# Substitutions in a nanobody against BamD

The surface this nanobody covers is mostly helical, with hydrophobic side chains set among acidic and basic ones and some loop along the margins. It belongs to BamD, a bacterial outer membrane protein assembly factor.

Target sequence: MWGRAHQDQQLPKDERHSQEQRKRFLKRMAPLLYAGLVGLSLLLTTLAAPQGNVSRGPLLDPRSPELERAARHDLEVARFYIKRKKWKAAEGRLQAIVRDHPAFSRIAEVYFLLGEVYRHTGRRDLAIELYSRVIEEFPTHEFAEQARERLRSMGASPTKGGA

Starting nanobody: QVQLQESGGGLVQPGGSLRLSCAASGFTFRHFSMSWVRQAPGEGREWVSSISADGRDIYYADSVKGRFTIARDNVKNTLYLLMDSLKSDDTAVYYCARLFSVTEVFSSWGQGTQVTVSS

Co-folded model of the target and the binder:
Amino acid sequence: MWGRAHQDQQLPKDERHSQEQRKRFLKRMAPLLYAGLVGLSLLLTTLAAPQGNVSRGPLLDPRSPELERAARHDLEVARFYIKRKKWKAAEGRLQAIVRDHPAFSRIAEVYFLLGEVYRHTGRRDLAIELYSRVIEEFPTHEFAEQARERLRSMGASPTKGGA
Amino acid sequence: QVQLQESGGGLVQPGGSLRLSCAASGFTFRHFSMSWVRQAPGEGREWVSSISADGRDIYYADSVKGRFTIARDNVKNTLYLLMDSLKSDDTAVYYCARLFSVTEVFSSWGQGTQVTVSS
């Protein structure tokens, strides 16, 4: 549900208007049609700031050892798939980390590797977005420097607006 | 910090047209997908349209297809919504939003611009 709330991606970005992408876009982003209350995913994301349950327990600890271990396992599996050039398998694992473990201690690496997967599968816009997000959120991280290098090599450097 | 500022709203009669603009700053605009989202009085937010970073992939909600056109100018860092054949159901506050494509969650919002369609 969450990952497809935009359903706005009318097709998987590969074909632009493929039947699958259009179906995903319309069904997911039209959660307003999906009872309107599901548009709450946007609202809950912005308004579900931890105001009621912040002090209650480990479910509010985004880096609990259990969550870190689960995310680390998925990352190692994704790295294995990348080494074998199994791009779609790696993509699924990395996307799951982004969705389920946004506070993962190695999330900068996850964003960068997902960008690499998108680059190798011809999804240029998605790769650029991930690289830019690493740079924005983790500007001094080693993966931010690698992301800047990738953007430069792709002709998409952020240092020049408007070109 | 991300800043999005919408403009161009107003009062218009049914069948009329408006062009909304959203000026973006504080991020590399051309690197991100963008969306228009609207909220009618007393209702939840409704996705309207999205456009990919390079402008090649464009999507519309069924309720606006054929009447609205999304566009972007990556030189001026501006997102547009051209609205034609306006109907009373289009009355809403229109928001410009930045999309995080992986999670399909809107990560940043403008303050909105009011569109009122009435006779």
């Amino acid at each position: 549900m969450w990952g497809r709330a935009h359903q706005d991606q009318q097709l998987p970005k590969d074909e632009r208007h493929s039947q699958e992408q259009r179906k995903r876009f319309l069904k997911r982003m039209a959660p307003l049609l999906y009872a309107g209350l599901v548009g709450l995913s946007l609202l809950l994301t912005t308004l579900a700031a931890p105001q009621g349950n912040v002090s209650r327990g480990p479910l509010l600890d985004p880096r609990s050892p259990e969550l870190e271990r689960a995310a680390r396992h998925d990352l190692e599996v994704a790295r294995f798939y990348i080494k074998r050039k199994k791009w779609k398998a790696a993509e699924g694992r990395l996307q799951a980390i982004v969705r389920d473990h946004p506070a993962f201690s190695r999330i900068a690496e996850v964003y960068f590797l997902l960008g690499e997967v998108y680059r190798h599968t011809g999804r240029r816009d998605l790769a650029i977005e991930l690289y830019s997000r690493v740079i924005e959120e983790f500007p001094t991280h080693e993966f931010a420097e690698q992301a800047r290098e990738r953007l430069r090599s792709m002709g998409a450097s952020p240092t020049k607006g408007g070109a | 910090q991300v800043q999005l500022q919408e403009s161009g709203g107003g009062l218009v009669q049914p069948g009329g047209s408006l062009r909304l603009s959203c000026a973006a700053s504080g991020f590399t605009f051309r690197h991100f997908s963008m969306s228009w989202v609207r909220q009618a009085p007393g209702e939840g937010r409704e996705w309207v349209s999205s456009i990919s970073a390079d402008g090649r992939d464009i999507y519309y909600a069924d309720s606006v297809k054929g009447r609205f056109t999304i566009a972007r100018d990556n030189v001026k860092n501006t997102l547009y919504l051209l609205m034609d054949s306006l109907k009373s159901d289009d009355t809403a506050v229109y928001y410009c939003a930045r999309l995080f494509s992986v999670t399909e969650v809107f990560s940043s919002w403008g303050q909105g611009t009011q569109v009122t369609v009435s006779s």

Structures and binding effects alike are computed here, so experiments might disagree. Numbering runs sequentially along each chain and follows no antibody scheme. Each mutant is made from, and compared with, the best design so far, called the reference.

## L99E and F106L

The L99E/F106L mutant shows far poorer predicted binding. In the binder's CDR3, Leu99 only grazes target Glu129, and Phe106 has no stable partner. The mutant cannot be placed reliably on BamD, and these sparse contacts do not explain why.

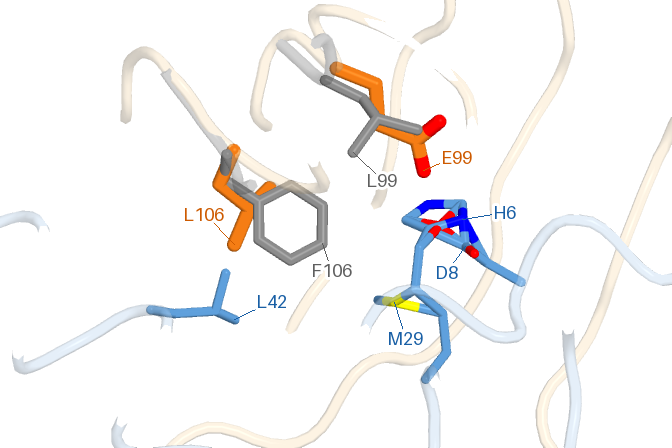
F106L and L99E laid onto the earlier pose, with old side chains gray, new ones orange, and target His6, Asp8, Met29 and Leu42 blue. Only one of the repeated predictions is pictured each time, with dashes for its possible hydrogen bonds; the discussion ignores those that don't recur across predictions.

## R98Y, L99F and E104A

Together, R98Y, L99F and E104A are predicted to make the binder far inferior to the reference. In CDR3, Arg98 forms a salt bridge with target Glu136, while Leu99 and Glu104 merely brush the target. Tyrosine cannot keep that bridge, which may matter, but with combined changes and no dependable pose the cause stays open.

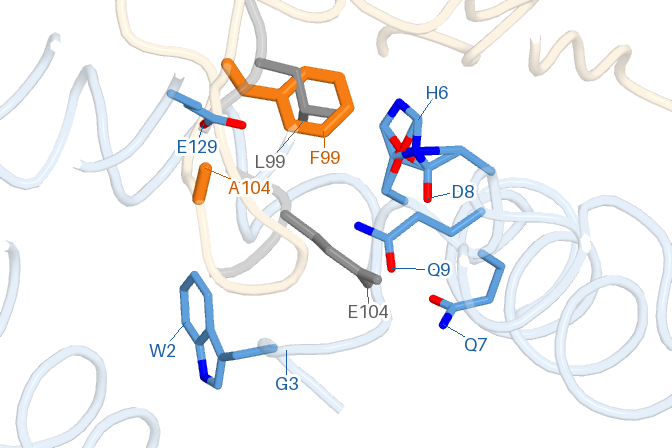
E104A and L99F laid onto the earlier pose, with target Trp2, His6, Asp8 and Glu129.

## A53S

Carrying A53S, the binder is improved in predicted binding and becomes the reference. This CDR2 position lightly touches target Asp125 as either alanine or serine. A small hydroxyl may suit the acidic neighbour, and the pose does shift, but no new bond accounts for the gain.

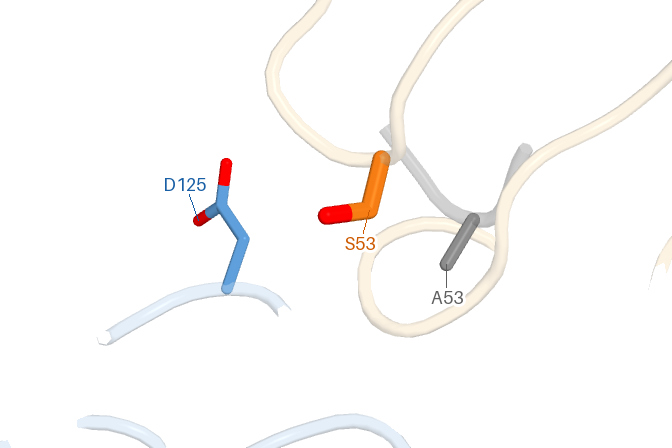
A53S with target Asp125.

## I58L

The I58L mutant shows essentially unchanged predicted binding. Ile58 in CDR2 has no lasting target contact, whereas leucine rests against target Gln7 in a shifted pose. Meeting this polar loop residue apparently adds little, and isoleucine stays.

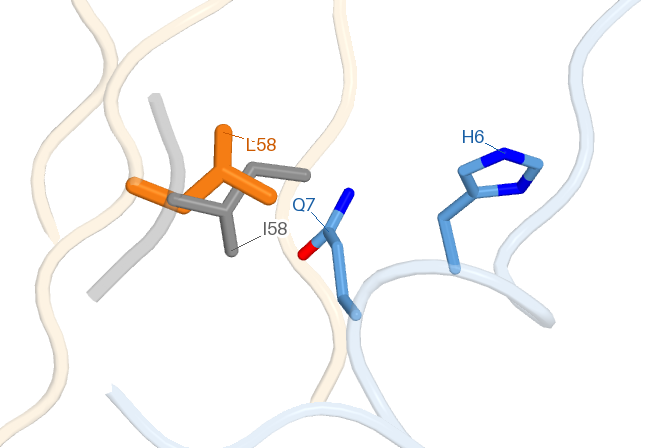
I58L with target His6 and Gln7.

## R30G and E104G

R30G with E104G is expected to make the binder superior to the reference, and both carry forward. In CDR1, Gly30 gives up the arginine's hydrogen bond to the backbone of target Ser157. As the pose adjusts, binder His31 leaves target Pro158, and Gly104 in CDR3 brushes target Leu32, where the glutamate had no steady partner. The contacts offer no clear explanation, and neither glycine can be credited alone.

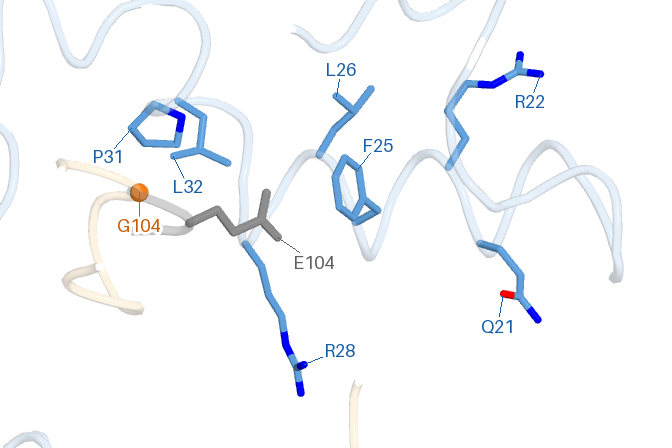
E104G with target Phe25, Arg28, Pro31 and Leu32.

## G104M

With G104M, the binder is about unchanged in modelled binding, so the reference stands. Methionine reaches from CDR3 across target Phe25, Arg28, Met29 and Leu32, and binder Ser50 also settles against Phe25. A flexible hydrophobic side chain looks well suited to this helix, yet the added packing brings no evident advantage.

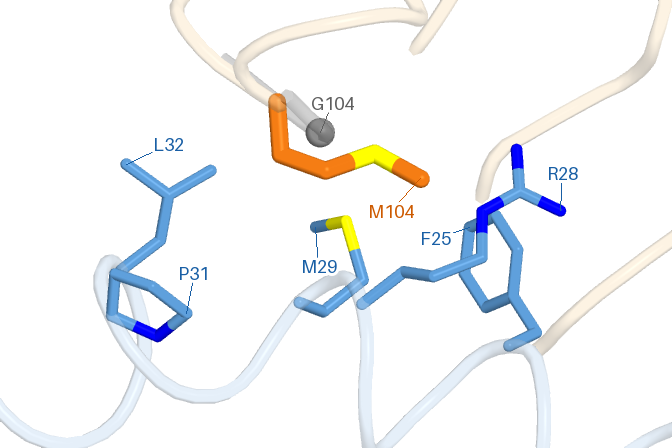
G104M with target Phe25, Arg28, Met29 and Leu32.

## F32N and S53F

The F32N/S53F mutant shows much poorer predicted binding, with no trustworthy pose. Phe32 in CDR1 lies against target Glu129, Ser132 and Glu136, a stretch of helix that asparagine would probably cover less well. At binder position 53, a bulky ring could also crowd target Asp125. Either substitution might be responsible.

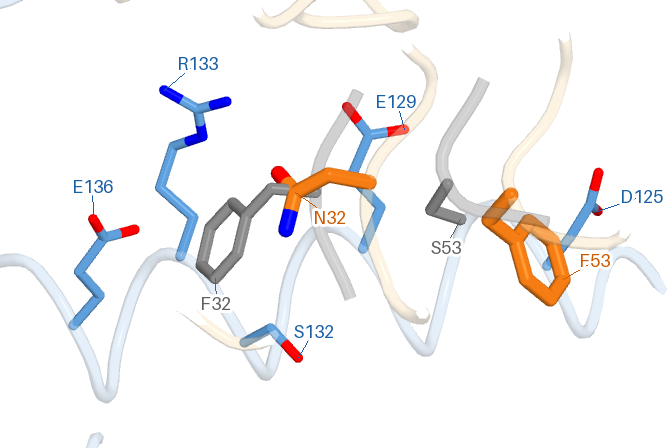
F32N and S53F with target Asp125, Glu129, Ser132 and Glu136.

## F32Y, R98K and F106L

F32Y, R98K and F106L are predicted to leave the binder far inferior to the reference, conservative as they look. Tyrosine adds a hydroxyl to the ring that lies on target Glu129, Ser132 and Glu136, and lysine may not reproduce the geometry of binder Arg98's salt bridge. Binder Phe106 has no regular contact but could support CDR3. No reliable pose emerges to distinguish these possibilities.

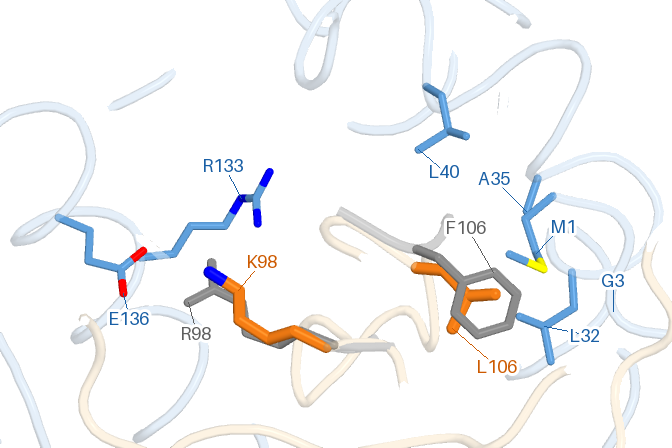
F106L and R98K laid onto the earlier pose, with target Leu32, Ala35, Arg133 and Glu136.

## R98H, T103W and V105H

Carrying R98H, T103W and V105H in CDR3, the binder is severely impaired in predicted binding and has no well-defined placement. Histidine, short and mostly neutral, is probably a poor substitute in the salt bridge to target Glu136. Tryptophan may also be too large where Thr103 meets target Arg99, while Val105 has no consistent contact to lose. Every mutant replacing binder Arg98 has fared badly, though always with other changes present.

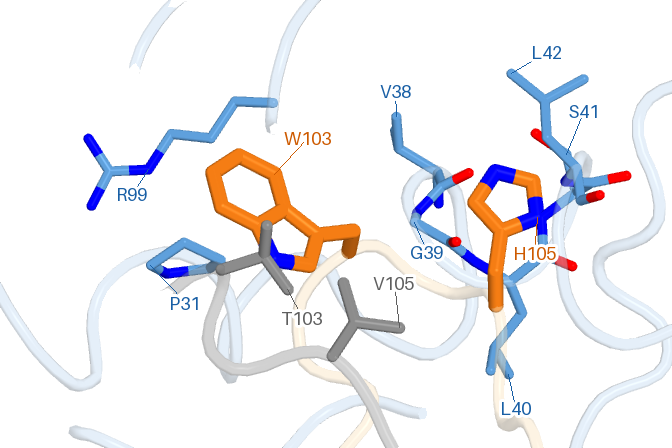
T103W and V105H laid onto the earlier pose, with target Pro31, Val38, Leu42 and Arg99.

## D54S, G104L and S107T

The D54S/G104L/S107T mutant shows better predicted binding and becomes the reference. Asp54 in CDR2 holds a negative charge close to target Asp125. Serine removes that charge and hydrogen-bonds to Asp125 through both side chain and backbone, and binder Ser52 now bonds to it too.

In CDR3, Leu104 lies against target Arg28 and Met29, Thr107 grazes target Arg133, and Arg98 is no longer close to that like charge. Exchanging repulsion for hydrogen bonds at Asp125 is the most appealing explanation, but no mutant isolates it.

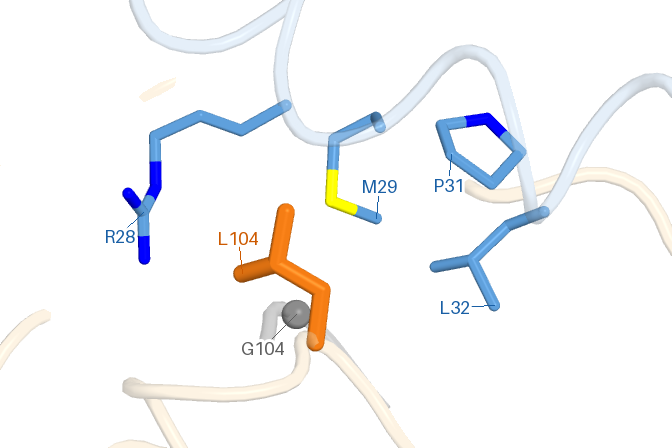
G104L with target Arg28, Met29, Pro31 and Leu32.

## H31L and S101T

H31L with S101T is computed to make binding far inferior to that of the reference, and no convincing pose results. His31 in CDR1 nestles among target Ile128, Ser132, Leu151 and Pro158, hydrogen-bonding to Ser132 and the backbone of Ala156. A leucine side chain cannot make those bonds. Ser101 in CDR3 bonds to target Glu129, and although threonine keeps the hydroxyl, its methyl group could disturb the fit.

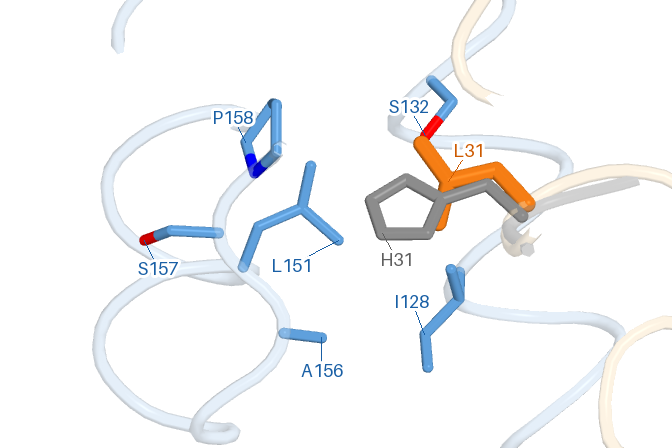
H31L laid onto the earlier pose, with target Ile128, Ser132, Leu151, Ala156 and Pro158.

## S52R and V105G

With S52R and V105G, the binder is greatly impaired in predicted binding and cannot be positioned with confidence. Arginine might seem a good partner for target Asp125, but Ser52 in CDR2 is already within hydrogen-bonding distance, so a long side chain may not fit. Alternatively, glycine could loosen CDR3, even though Val105 makes no sustained target contact.

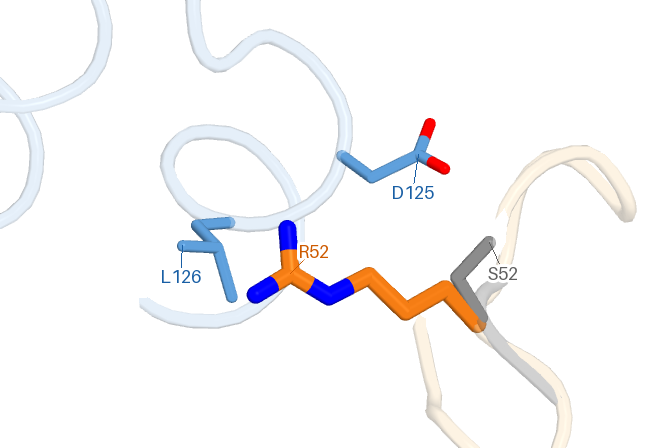
S52R laid onto the earlier pose, with target Asp125 and Leu126.

## F100N and T103S

The F100N/T103S mutant shows poorer predicted binding. Phe100 in CDR3 sits against target Val98, Tyr111, Leu130 and Arg133, of which asparagine retains only Arg133. Binder Ser103 just skims target Val98 and Arg99, where threonine packs, and binder Arg98 again approaches target Arg133. Both substitutions remove nonpolar surface from the same patch, which probably explains the decline.

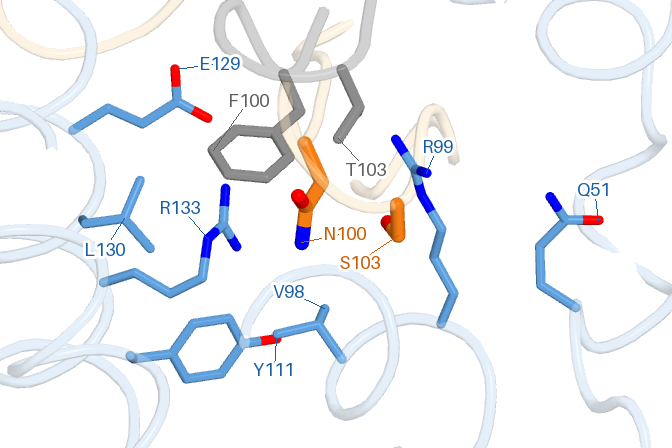
F100N and T103S with target Val98, Arg99, Tyr111, Leu130 and Arg133.

## H31W, F100N and L104M

H31W, F100N and L104M are predicted to make the binder far inferior to the reference, and it adopts a different pose. Trp31 lacks the histidine's hydrogen bonds and lies on target Ser132, Arg133 and Glu136. Asn100 leaves the phenylalanine's patch to brush target Glu137 and Phe138, while Met104 meets target Trp2 and Lys13 instead of Arg28 and Met29. Altering CDR1 and CDR3 together seems to cost the binder its register on the helices.

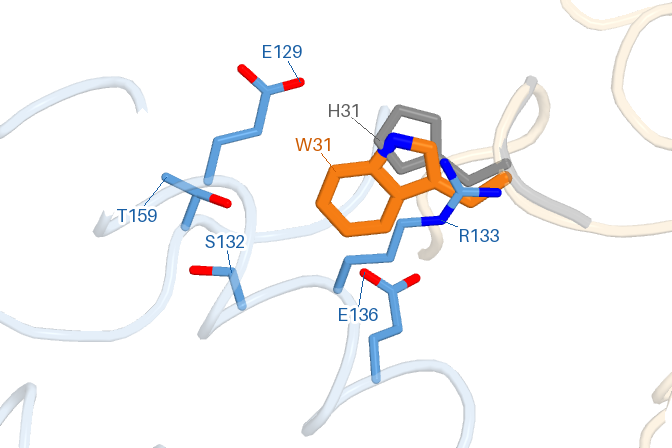
H31W, with the old binder laid onto the new pose, and target Glu129, Ser132, Arg133 and Glu136.

## S50G

Carrying S50G, the binder is roughly unchanged in predicted binding, and serine is retained. Glycine in CDR2 loses the contact with target Phe25, and framework Trp47 parts from target Met29. This side of the interface appears to tolerate some loss of packing.

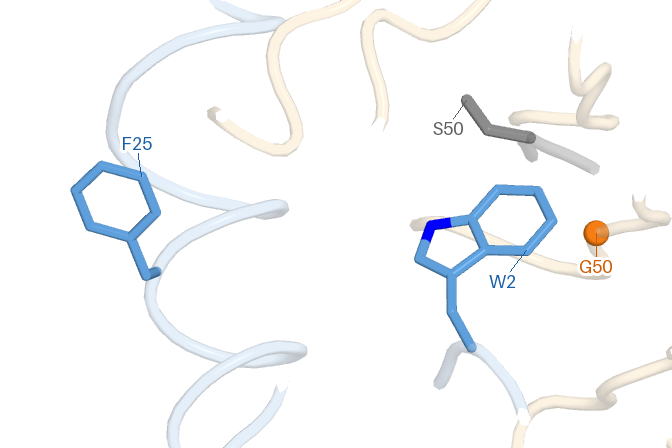
S50G with target Trp2 and Phe25.

## R56D

The R56D mutant shows much the same predicted binding and is not carried forward. Arg56 in CDR2 only skims target Asp8, Gln9 and Asp125, and aspartate finds no steady partner. Such a loosely engaged position can apparently take either charge. Binder Arg98 also moves back near target Arg133, without obvious cost.

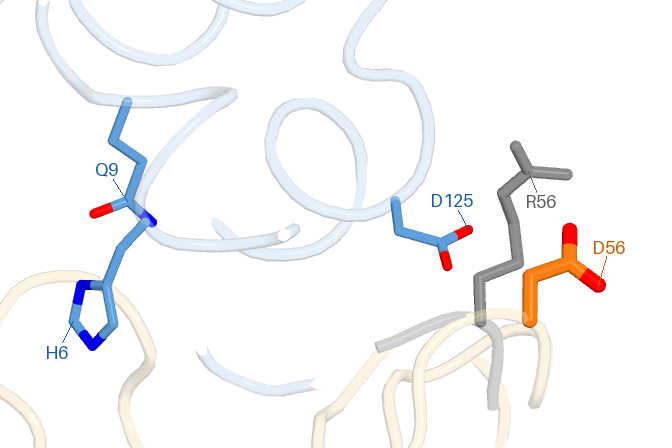
R56D with target His6, Gln9 and Asp125.

## F100M

F100M is expected to make the binder inferior to the reference. Methionine keeps contact with target Tyr111 and Arg133 but loses Val98 and Leu130. In the shifted pose, binder His31 gains packing against target Ala156, while binder Leu104 leaves target Arg28. This single substitution suggests that hydrophobicity is not enough here, and that the broad ring is what spans the patch.

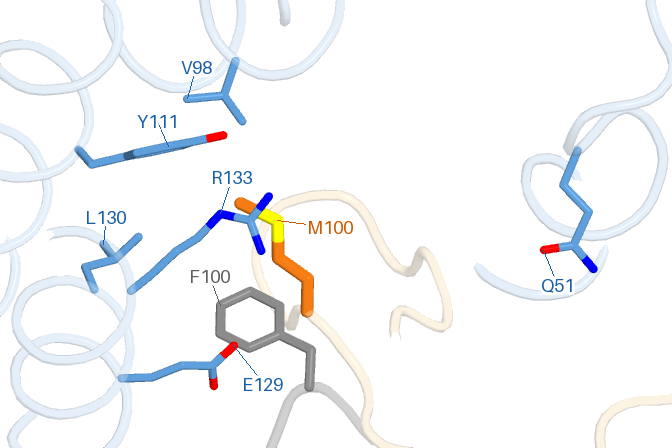
F100M with target Val98, Tyr111, Leu130 and Arg133.

## L104G and V105K

With L104G and V105K, the binder is about unchanged in modelled binding, and the reference stays. In CDR3, glycine gives up the packing on target Arg28 and Met29, and Lys105, like the valine, has no stable partner. Binder Arg98 again sits near target Arg133. As with G104M, side-chain bulk at binder position 104 seems to matter little.

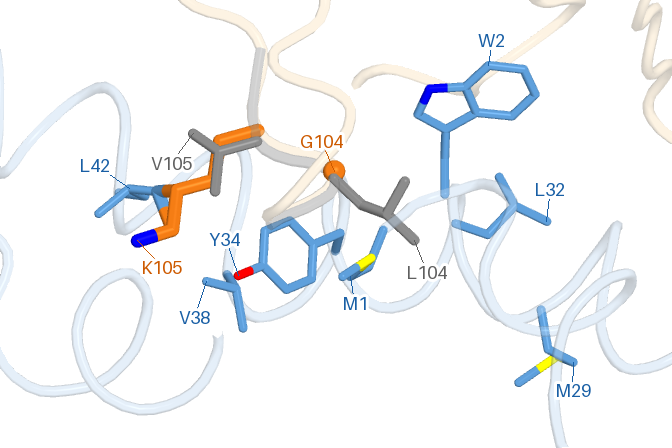
L104G and V105K with target Trp2, Met29, Leu32 and Tyr34.

## A53S, R30G, D54S, E104L and S107T together

The best design overall carries these five substitutions, with position 104 reaching leucine by way of glycine. It is predicted to bind far better than the starting nanobody, through a confidently modelled interface.

Final sequence: QVQLQESGGGLVQPGGSLRLSCAASGFTFGHFSMSWVRQAPGEGREWVSSISSSGRDIYYADSVKGRFTIARDNVKNTLYLLMDSLKSDDTAVYYCARLFSVTLVFTSWGQGTQVTVSS

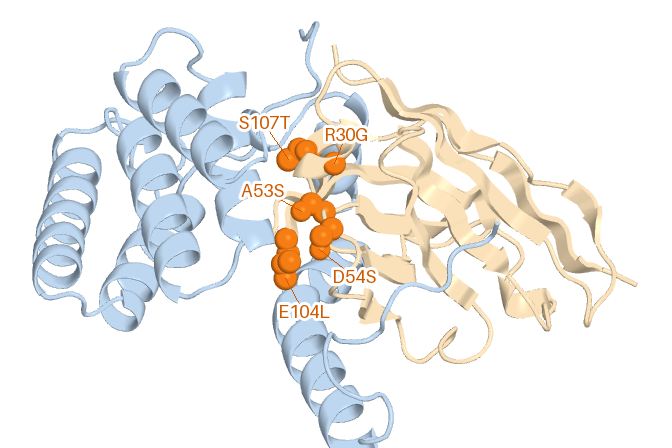
The whole final complex, with the target pale blue, the binder pale orange and side chains that differ from the start as orange spheres.

## What BamD wants from a binder

The predictions favor an aromatic ring at binder position 100, spanning target Val98, Tyr111, Leu130 and Arg133. Beside it, binder Val102 and Thr103 supply compact packing around target Val98 and Arg99, and binder Ser101 hydrogen-bonds to target Glu129. They also favor keeping binder His31 for its hydrogen bonds to target Ser132 and Ala156, binder Phe32 against the adjacent helical surface, and binder Arg98 paired with target Glu136, although that evidence comes from combined substitutions.

Opposite target Asp125, the preferred side chains are small and neutral, with serine at binder positions 52, 53 and 54. Bulk at 52 or 53 and negative charge at 54 look best avoided. Replacing binder Leu99 or Phe106 also calls for caution, since every combination that does so fares badly.

Binder positions 50, 56, 58 and 104 tolerate the single substitutions tried. Extra packing around target Phe25 and Met29 does not by itself improve predicted binding, so the fit of the rings and the polar pairings should take priority.